Q: The target is a WXG100 family type VII secretion target from Bacillota.

Its sequence: MKGKQMSKVIEIDTNALNSDKSSMSEELQQIQNELKSLQDEMETMNSWFTGPAAAAYQSHMEEEIENAMSVCTYLTEYMNCIEQASRAYTECEQSVAGVVNRIRI

The starting binder: SSSSLSSLSRRLKVRLMNIAVDTMDEFVEEELADDEDEMEELLEIAEEIREAIEEGDDDEVIELSEELKSRVDSDDLAGLADLIIRLAQ

Backbone model:
Amino acid sequence: MKGKQMSKVIEIDTNALNSDKSSMSEELQQIQNELKSLQDEMETMNSWFTGPAAAAYQSHMEEEIENAMSVCTYLTEYMNCIEQASRAYTECEQSVAGVVNRIRI
Amino acid sequence: SSSSLSSLSRRLKVRLMNIAVDTMDEFVEEELADDEDEMEELLEIAEEIREAIEEGDDDEVIELSEELKSRVDSDDLAGLADLIIRLAQ
Repeated sequence: MKGKQMSKVIEIDTNALNSDKSSMSEELQQIQNELKSLQDEMETMNSWFTGPAAAAYQSHMEEEIENAMSVCTYLTEYMNCIEQASRAYTECEQSVAGVVNRIRI
Repeated sequence: SSSSLSSLSRRLKVRLMNIAVDTMDEFVEEELADDEDEMEELLEIAEEIREAIEEGDDDEVIELSEELKSRVDSDDLAGLADLIIRLAQ
């Protein structure tokens, strides 16, 4: 009973972590696609928008892109940590379940 | 080819337009420092553009940006107005 209920609790926590990782992965992909589109637009913009105002605007855009890339790096590292934690809990749960099953009479 | 902008999220387009309006404010204040009446009128149009962006009224954003463009001799200010129009289309 307790081992089964403990395994259910661990499994529920693991499922929540994996669901959160999947949601973040989808948002990360969307952000990266939008940053690519912005970089392409900045290159196209140089053909028709030049001068001091264009330079000021592009400087603000480059800062925005750099900040967004830093967030993407952070999110990638965070998702890797979640994946490692999920694997560690799953391996521990399977090891505990195996010991409990051998002890039961 | 020219429709890659259409794949941008609305939130991102709004942020890009607001950066352009902020840049417009900077250049209005700099270029029209000696003409306070015209400077104030152009800054008011820029504020109306910002309000239209927040309301999601793309047609009004375009109309106001074209009005500002018609009133300036500045290539910088006209270019910023054109940028906002392209983002709103």

Every structure and outcome here is predicted, with no binding measurements involved.

The first round makes p.Leu16Asn, p.Ala20Trp and p.Leu83Val in the binder. All three original residues contact target Tyr57; Leu16 also meets target Leu38 and Met61, and Leu83 target Trp48 and Phe49. What happens?

A: Predicted affinity is far lower, with no reliable binding arrangement. Polar asparagine or bulky tryptophan may suit this hydrophobic patch poorly.

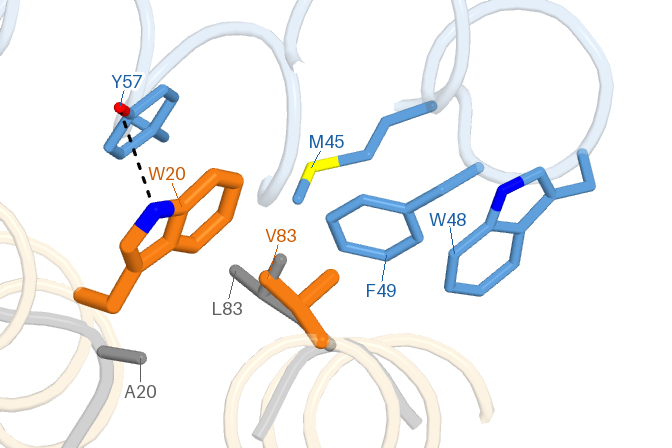
Substitutions p.Leu83Val and p.Ala20Trp, with old side chains gray, new ones orange, and target Trp48, Phe49 and Tyr57 blue. These views use one predicted model apiece and draw its polar contacts as dashes; the text goes by what most predictions agree on, which may be fewer bonds.

Q: What about p.Leu8Met, p.Phe27Tyr and p.Asp76Pro? Leu8 grazes target Glu34 and Ser37, while Phe27 and Asp76 rest against target Pro52 and Ala53.

A: Predicted affinity is much lower, and docking is uncertain. Proline may disturb helix 4, and it cannot reproduce aspartate's hydrogen bond to the backbone of target Ala53.

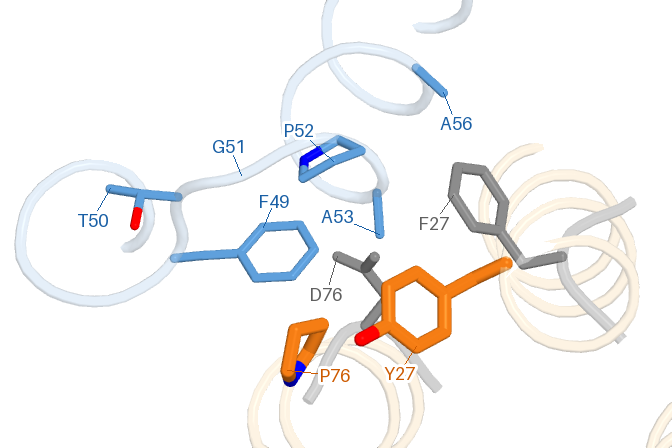
Substitutions p.Asp76Pro and p.Phe27Tyr beside target Pro52 and Ala53.

Q: And p.Leu8Arg, p.Phe27Tyr and p.Gly79Met? Gly79, in helix 4, lightly touches target Trp48 and Phe49.

A: Again predicted affinity is far lower, without a convincing complex. Added bulk at binder position 27 or 79 could prevent a close approach.

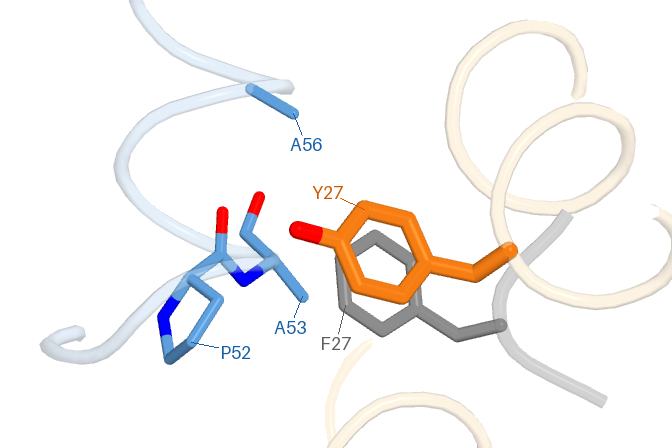
Substitution p.Phe27Tyr with target Pro52, Ala53 and Ala56.

Q: Next come p.Leu12Glu, p.Thr23Ala and p.Arg86Ala. Leu12 brushes target Glu34 and Leu38, Thr23 skims the helix around target Tyr57, and Arg86 lies against target Trp48.

A: These give much lower predicted affinity and no dependable placement. Repulsion between the new glutamate and target Glu34 is one possible cause.

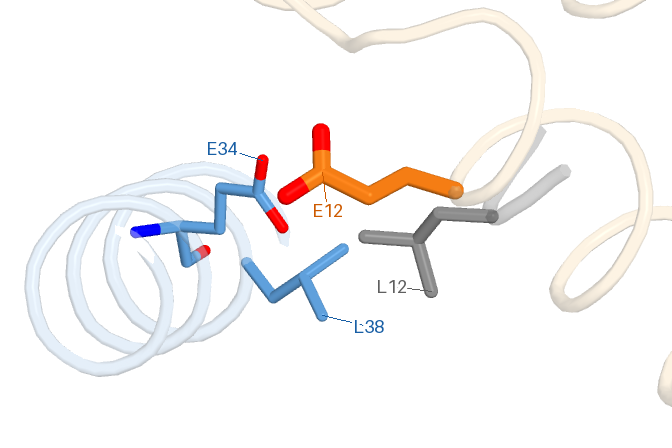
Substitution p.Leu12Glu near target Glu34 and Leu38.

Q: How do p.Arg15His, p.Leu16Trp and p.Leu83Phe fare? Arg15 forms a salt bridge with target Glu64, and both leucines meet the hydrophobic patch.

A: Predicted affinity is far lower, and the contacts are unresolved. The larger aromatics may overcrowd the patch.

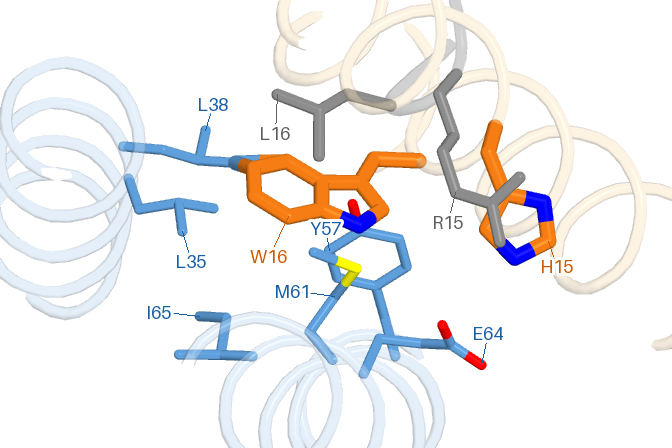
Substitutions p.Leu16Trp and p.Arg15His with target Leu38, Met61 and Glu64.

Q: What of p.Ser9Asp, p.Thr23Ser and p.Leu80Met? Ser9 hydrogen-bonds to target Glu34, and Leu80 sits against target Phe49 and Ala53.

A: Much lower predicted affinity follows, with no trustworthy arrangement. Aspartate might repel target Glu34, though its effect is not isolated.

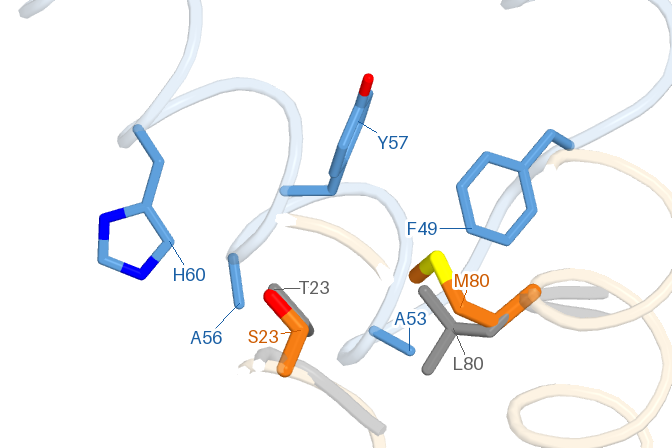
Substitutions p.Leu80Met and p.Thr23Ser overlaid on the earlier pose, with target Phe49, Ala53 and Tyr57.

Q: And p.Arg15His, p.Gly79Leu and p.Leu80Gln, at the salt bridge and the two positions beside target Phe49?

A: Predicted affinity is far lower, and the binder's placement is unclear. Polar glutamine may be a poor partner for the target's nonpolar Phe49 and Ala53.

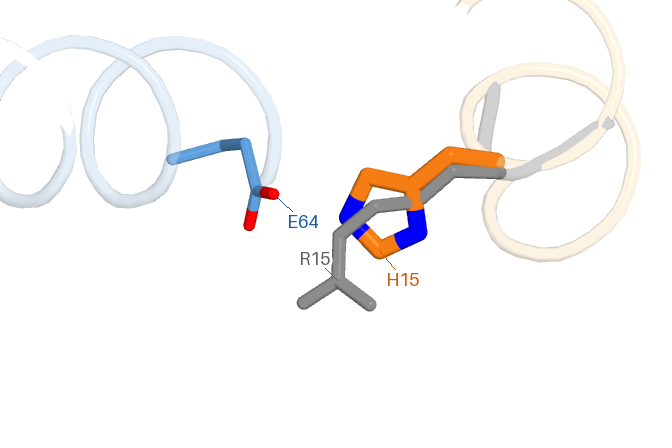
Substitution p.Arg15His overlaid on the earlier pose, with target Glu64.

Q: Still on the starting binder, what do p.Leu5Asn, p.Glu30Lys and p.Met39Glu do? Loop residue Leu5 touches target Glu41; the others have no consistent target contact.

A: Predicted affinity is higher, making this the best design so far. None of the new residues steadily touches the target. Elsewhere, binder Leu8, Asp82 and Leu83 gain contacts with target Ser37, Trp48 and Met45 respectively, while binder Ser9 loses its backbone hydrogen bond. The contacts do not clearly explain the gain.

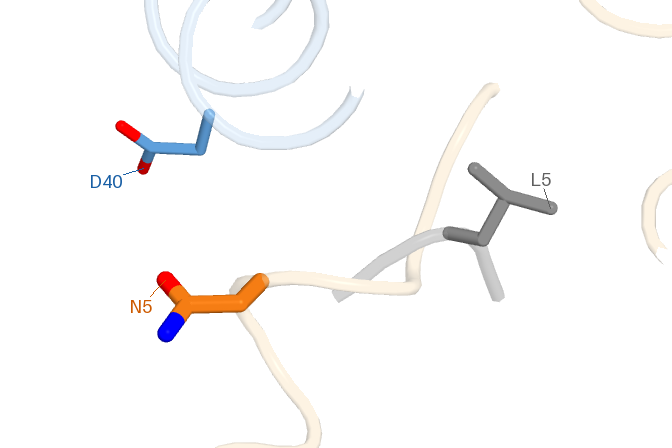
Substitution p.Leu5Asn near target Asp40, with the old binder overlaid on the new pose.

Q: Building on that, what about p.Leu12Phe, p.Arg15Asn and p.Phe27Asn? These helix 1 positions contact target Glu34, Glu64 and the Pro52 region respectively.

A: Predicted affinity is lower. The binder shifts: Phe12 reaches a patch including target Leu35 and Leu38, Asn15 hydrogen-bonds to target Glu64, and Asn27 only grazes target Ala53. Losing the ring's packing at position 27 and binder Asp76's hydrogen bond may outweigh the gains.

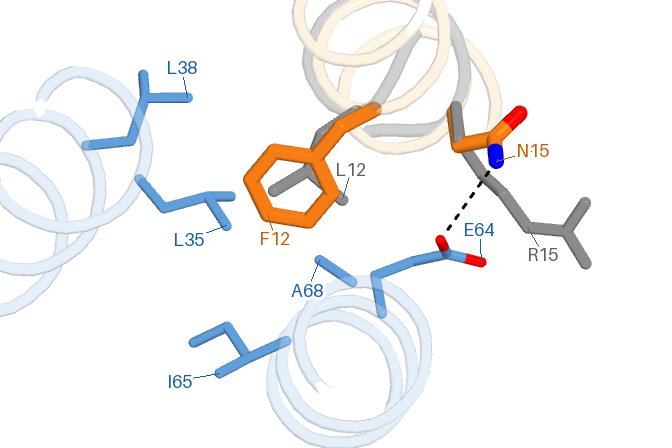
Substitutions p.Leu12Phe and p.Arg15Asn near target Leu35, Leu38 and Glu64, with the old binder overlaid on the new pose.

Q: And p.Leu8Phe, p.Thr23Arg and p.Glu26Gln? Leu8 meets target Ser37 and Glu41, Thr23 meets target Tyr57, and Glu26 brushes target His60.

A: Predicted affinity ends up far lower. The binder docks differently, with Phe8 on target Leu38, Arg23 on target Met24 and Met79, and Gln26 on target Ile82. Long, charged arginine may not fit the original site.

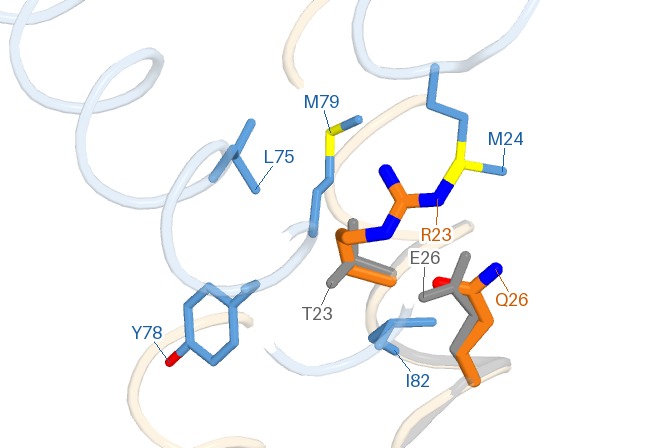
Substitutions p.Thr23Arg and p.Glu26Gln near target Met24, Met79 and Ile82, with the old binder overlaid on the new pose.

Q: What follows from p.Arg15Asn, p.Ala20Ser and p.Phe27Arg, which replace partners of target Glu64, Tyr57 and Pro52?

A: Much lower predicted affinity. In a different arrangement, Asn15 meets target Ile31, Ser20 grazes target Val71 and Leu75, and Arg27 meets target Tyr78. Making nonpolar positions polar probably spoils helix 1's original fit.

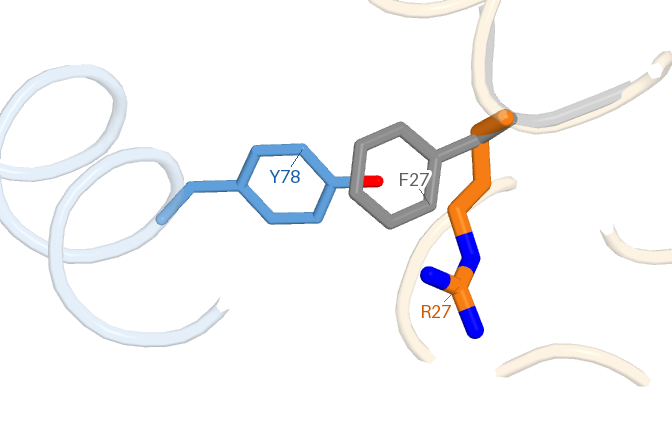
Substitution p.Phe27Arg near target Tyr78, with the old binder overlaid on the new pose.

Q: How about p.Ala20Met, p.Phe27Tyr and p.Gly79Pro, at positions facing target Tyr57, Pro52 and Trp48 respectively?

A: Predicted affinity is far lower, with no credible docking. Methionine may crowd target Tyr57, or proline may distort helix 4.

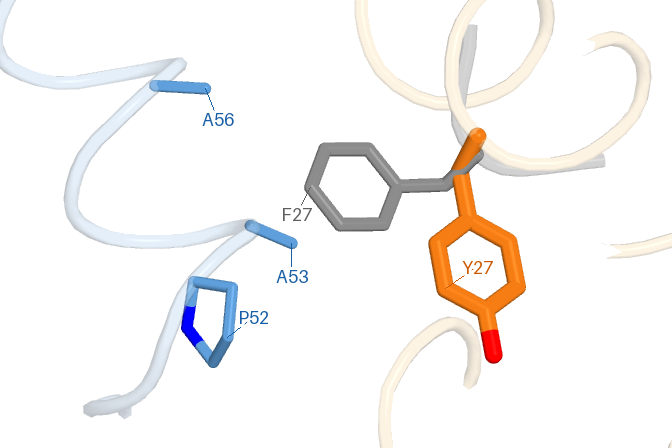
Substitution p.Phe27Tyr overlaid on the earlier pose, with target Pro52, Ala53 and Ala56.

Q: And p.Ile19Met, p.Leu83Met and p.Arg86His? Ile19 contacts target Tyr57 and His60, Leu83 target Met45, Trp48 and Tyr57, and Arg86 target Trp48.

A: Predicted affinity is about the same, so these are not kept. All three retain their partners, with Met19 adding target Met61 and Glu64 and Met83 adding target Phe49, while binder Asp82 loses target Trp48. Flexible methionine seems to be accommodated, but extra contacts need not help.

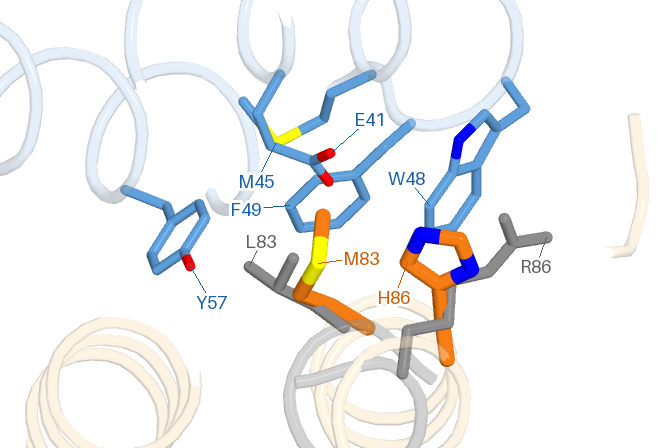
Substitutions p.Leu83Met and p.Arg86His with target Met45, Trp48 and Phe49.

Q: Next are p.Ser4Lys, p.Asp76Pro and p.Leu83Phe. Ser4 has no steady partner, Asp76 hydrogen-bonds to target Ala53, and Leu83 meets the patch around target Trp48.

A: Predicted affinity is much lower, without a reliable complex. Both helix 4 substitutions recur from earlier losing rounds, suggesting backbone strain or crowding.

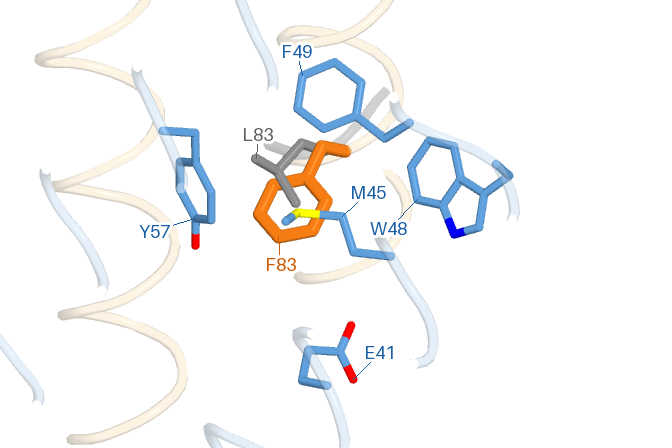
Substitution p.Leu83Phe with target Met45, Trp48 and Tyr57.

Q: What about p.Ser4Gly, p.Asp82Met and p.Leu83Ala? Asp82, like Leu83, lies against target Trp48.

A: Predicted affinity is higher, and this becomes the best design so far. Gly4 makes no steady contact, Met82 meets target Trp48, and Ala83 keeps only target Met45. The binder shifts, bringing its Leu12 against target Glu64. Methionine plausibly suits the indole ring better than aspartate does, and alanine may let helix 4 resettle.

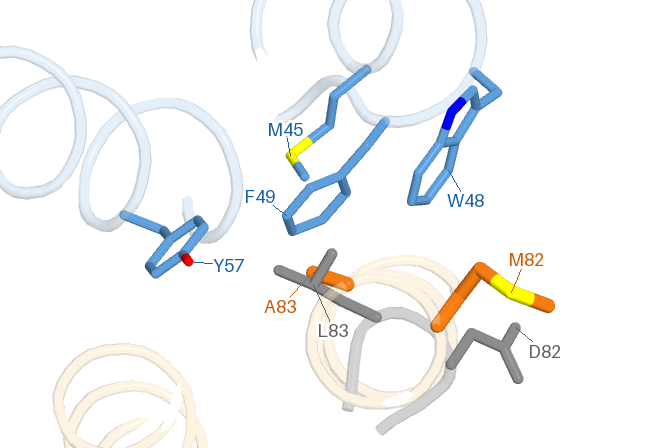
Substitutions p.Leu83Ala and p.Asp82Met with target Met45 and Trp48.

Q: From there, what do p.Leu16Ala, p.Thr23Ile and p.Leu87Phe do? Leu16 lies against target Leu38, Met61, Glu64 and Ile65, Thr23 grazes target Ala53, Ala56 and Tyr57, and Leu87 touches target Met42.

A: They give higher predicted affinity and are carried forward. Ala16 retains target Met61 and the backbone hydrogen bond to target Tyr57. Ile23 nestles against target Ala56, Tyr57 and His60, and Phe87 reaches target Leu38. Isoleucine likely improves nonpolar packing, while phenylalanine may fill space that alanine frees.

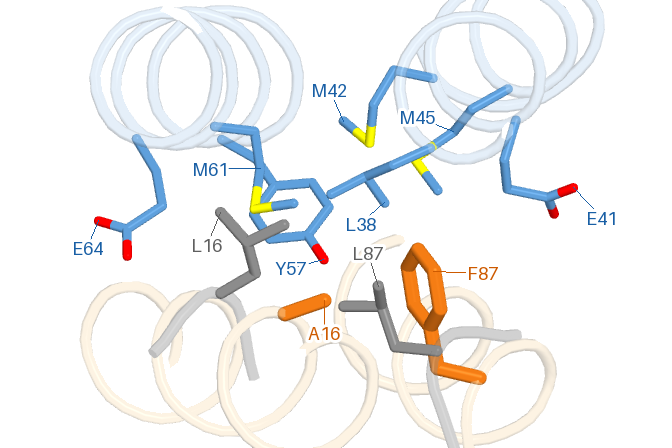
Substitutions p.Leu16Ala and p.Leu87Phe with target Leu38, Met42 and Met61.

Q: And p.Arg15Leu, p.Asp75Lys and p.Arg86Tyr? Arg15 pairs with target Glu64, Asp75 brushes target Phe49, and Arg86 rests on target Trp48.

A: Predicted affinity is essentially unchanged, so the best design so far stands. Leu15 still touches target Glu64, and Lys75 has no steady partner. Tyr86 hydrogen-bonds to target Glu41 and contacts target Met45 and Trp48. The salt bridge may be dispensable, or tyrosine may offset its loss.

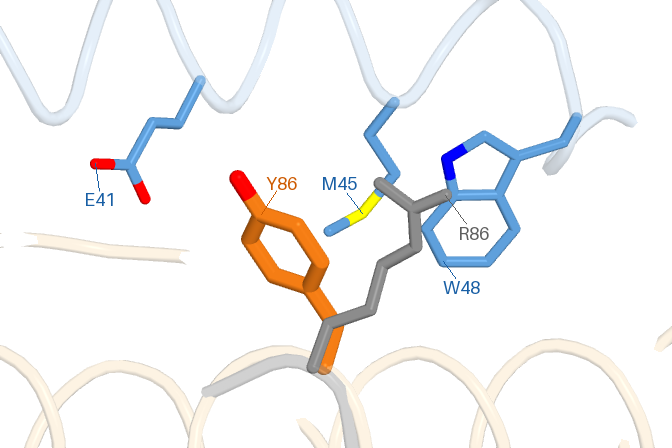
Substitution p.Arg86Tyr with target Glu41, Met45 and Trp48.

Q: Which design is best overall?

A: The one from round 16, with a confidently modelled interface and far higher predicted affinity than the start. It carries p.Ser4Gly, p.Leu5Asn, p.Leu16Ala, p.Thr23Ile, p.Glu30Lys, p.Met39Glu, p.Asp82Met, p.Leu83Ala and p.Leu87Phe.

Its sequence: SSSGNSSLSRRLKVRAMNIAVDIMDEFVEKELADDEDEEEELLEIAEEIREAIEEGDDDEVIELSEELKSRVDSDDLAGLAMAIIRFAQ

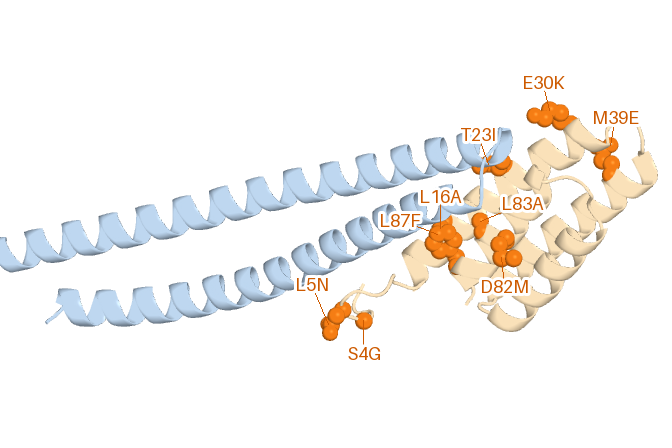
The final complex, with the target pale blue, the binder pale orange, and side chains that differ from the start as orange spheres.

Q: What does this target want from a binder?

A: The predictions favor a largely nonpolar face on helices 1 and 4. Binder Ile19 and Ile23 cover target Tyr57 and His60, while binder Phe27, Leu80, Met82 and Phe87 meet target Pro52, Phe49, Trp48 and Leu38 respectively. Small residues at binder positions 16, 20, 79 and 83 appear to leave room for that packing. Binder Ser9, Arg15 and Asp76 add polar links to target Glu34, Glu64 and the Ala53 backbone.

The predictions disfavor combinations with proline in helix 4, acids facing target Glu34, aromatics at binder positions 16, 20 or 83, or replacements for binder Phe27. Because every round changes several residues, each single-position preference remains an inference.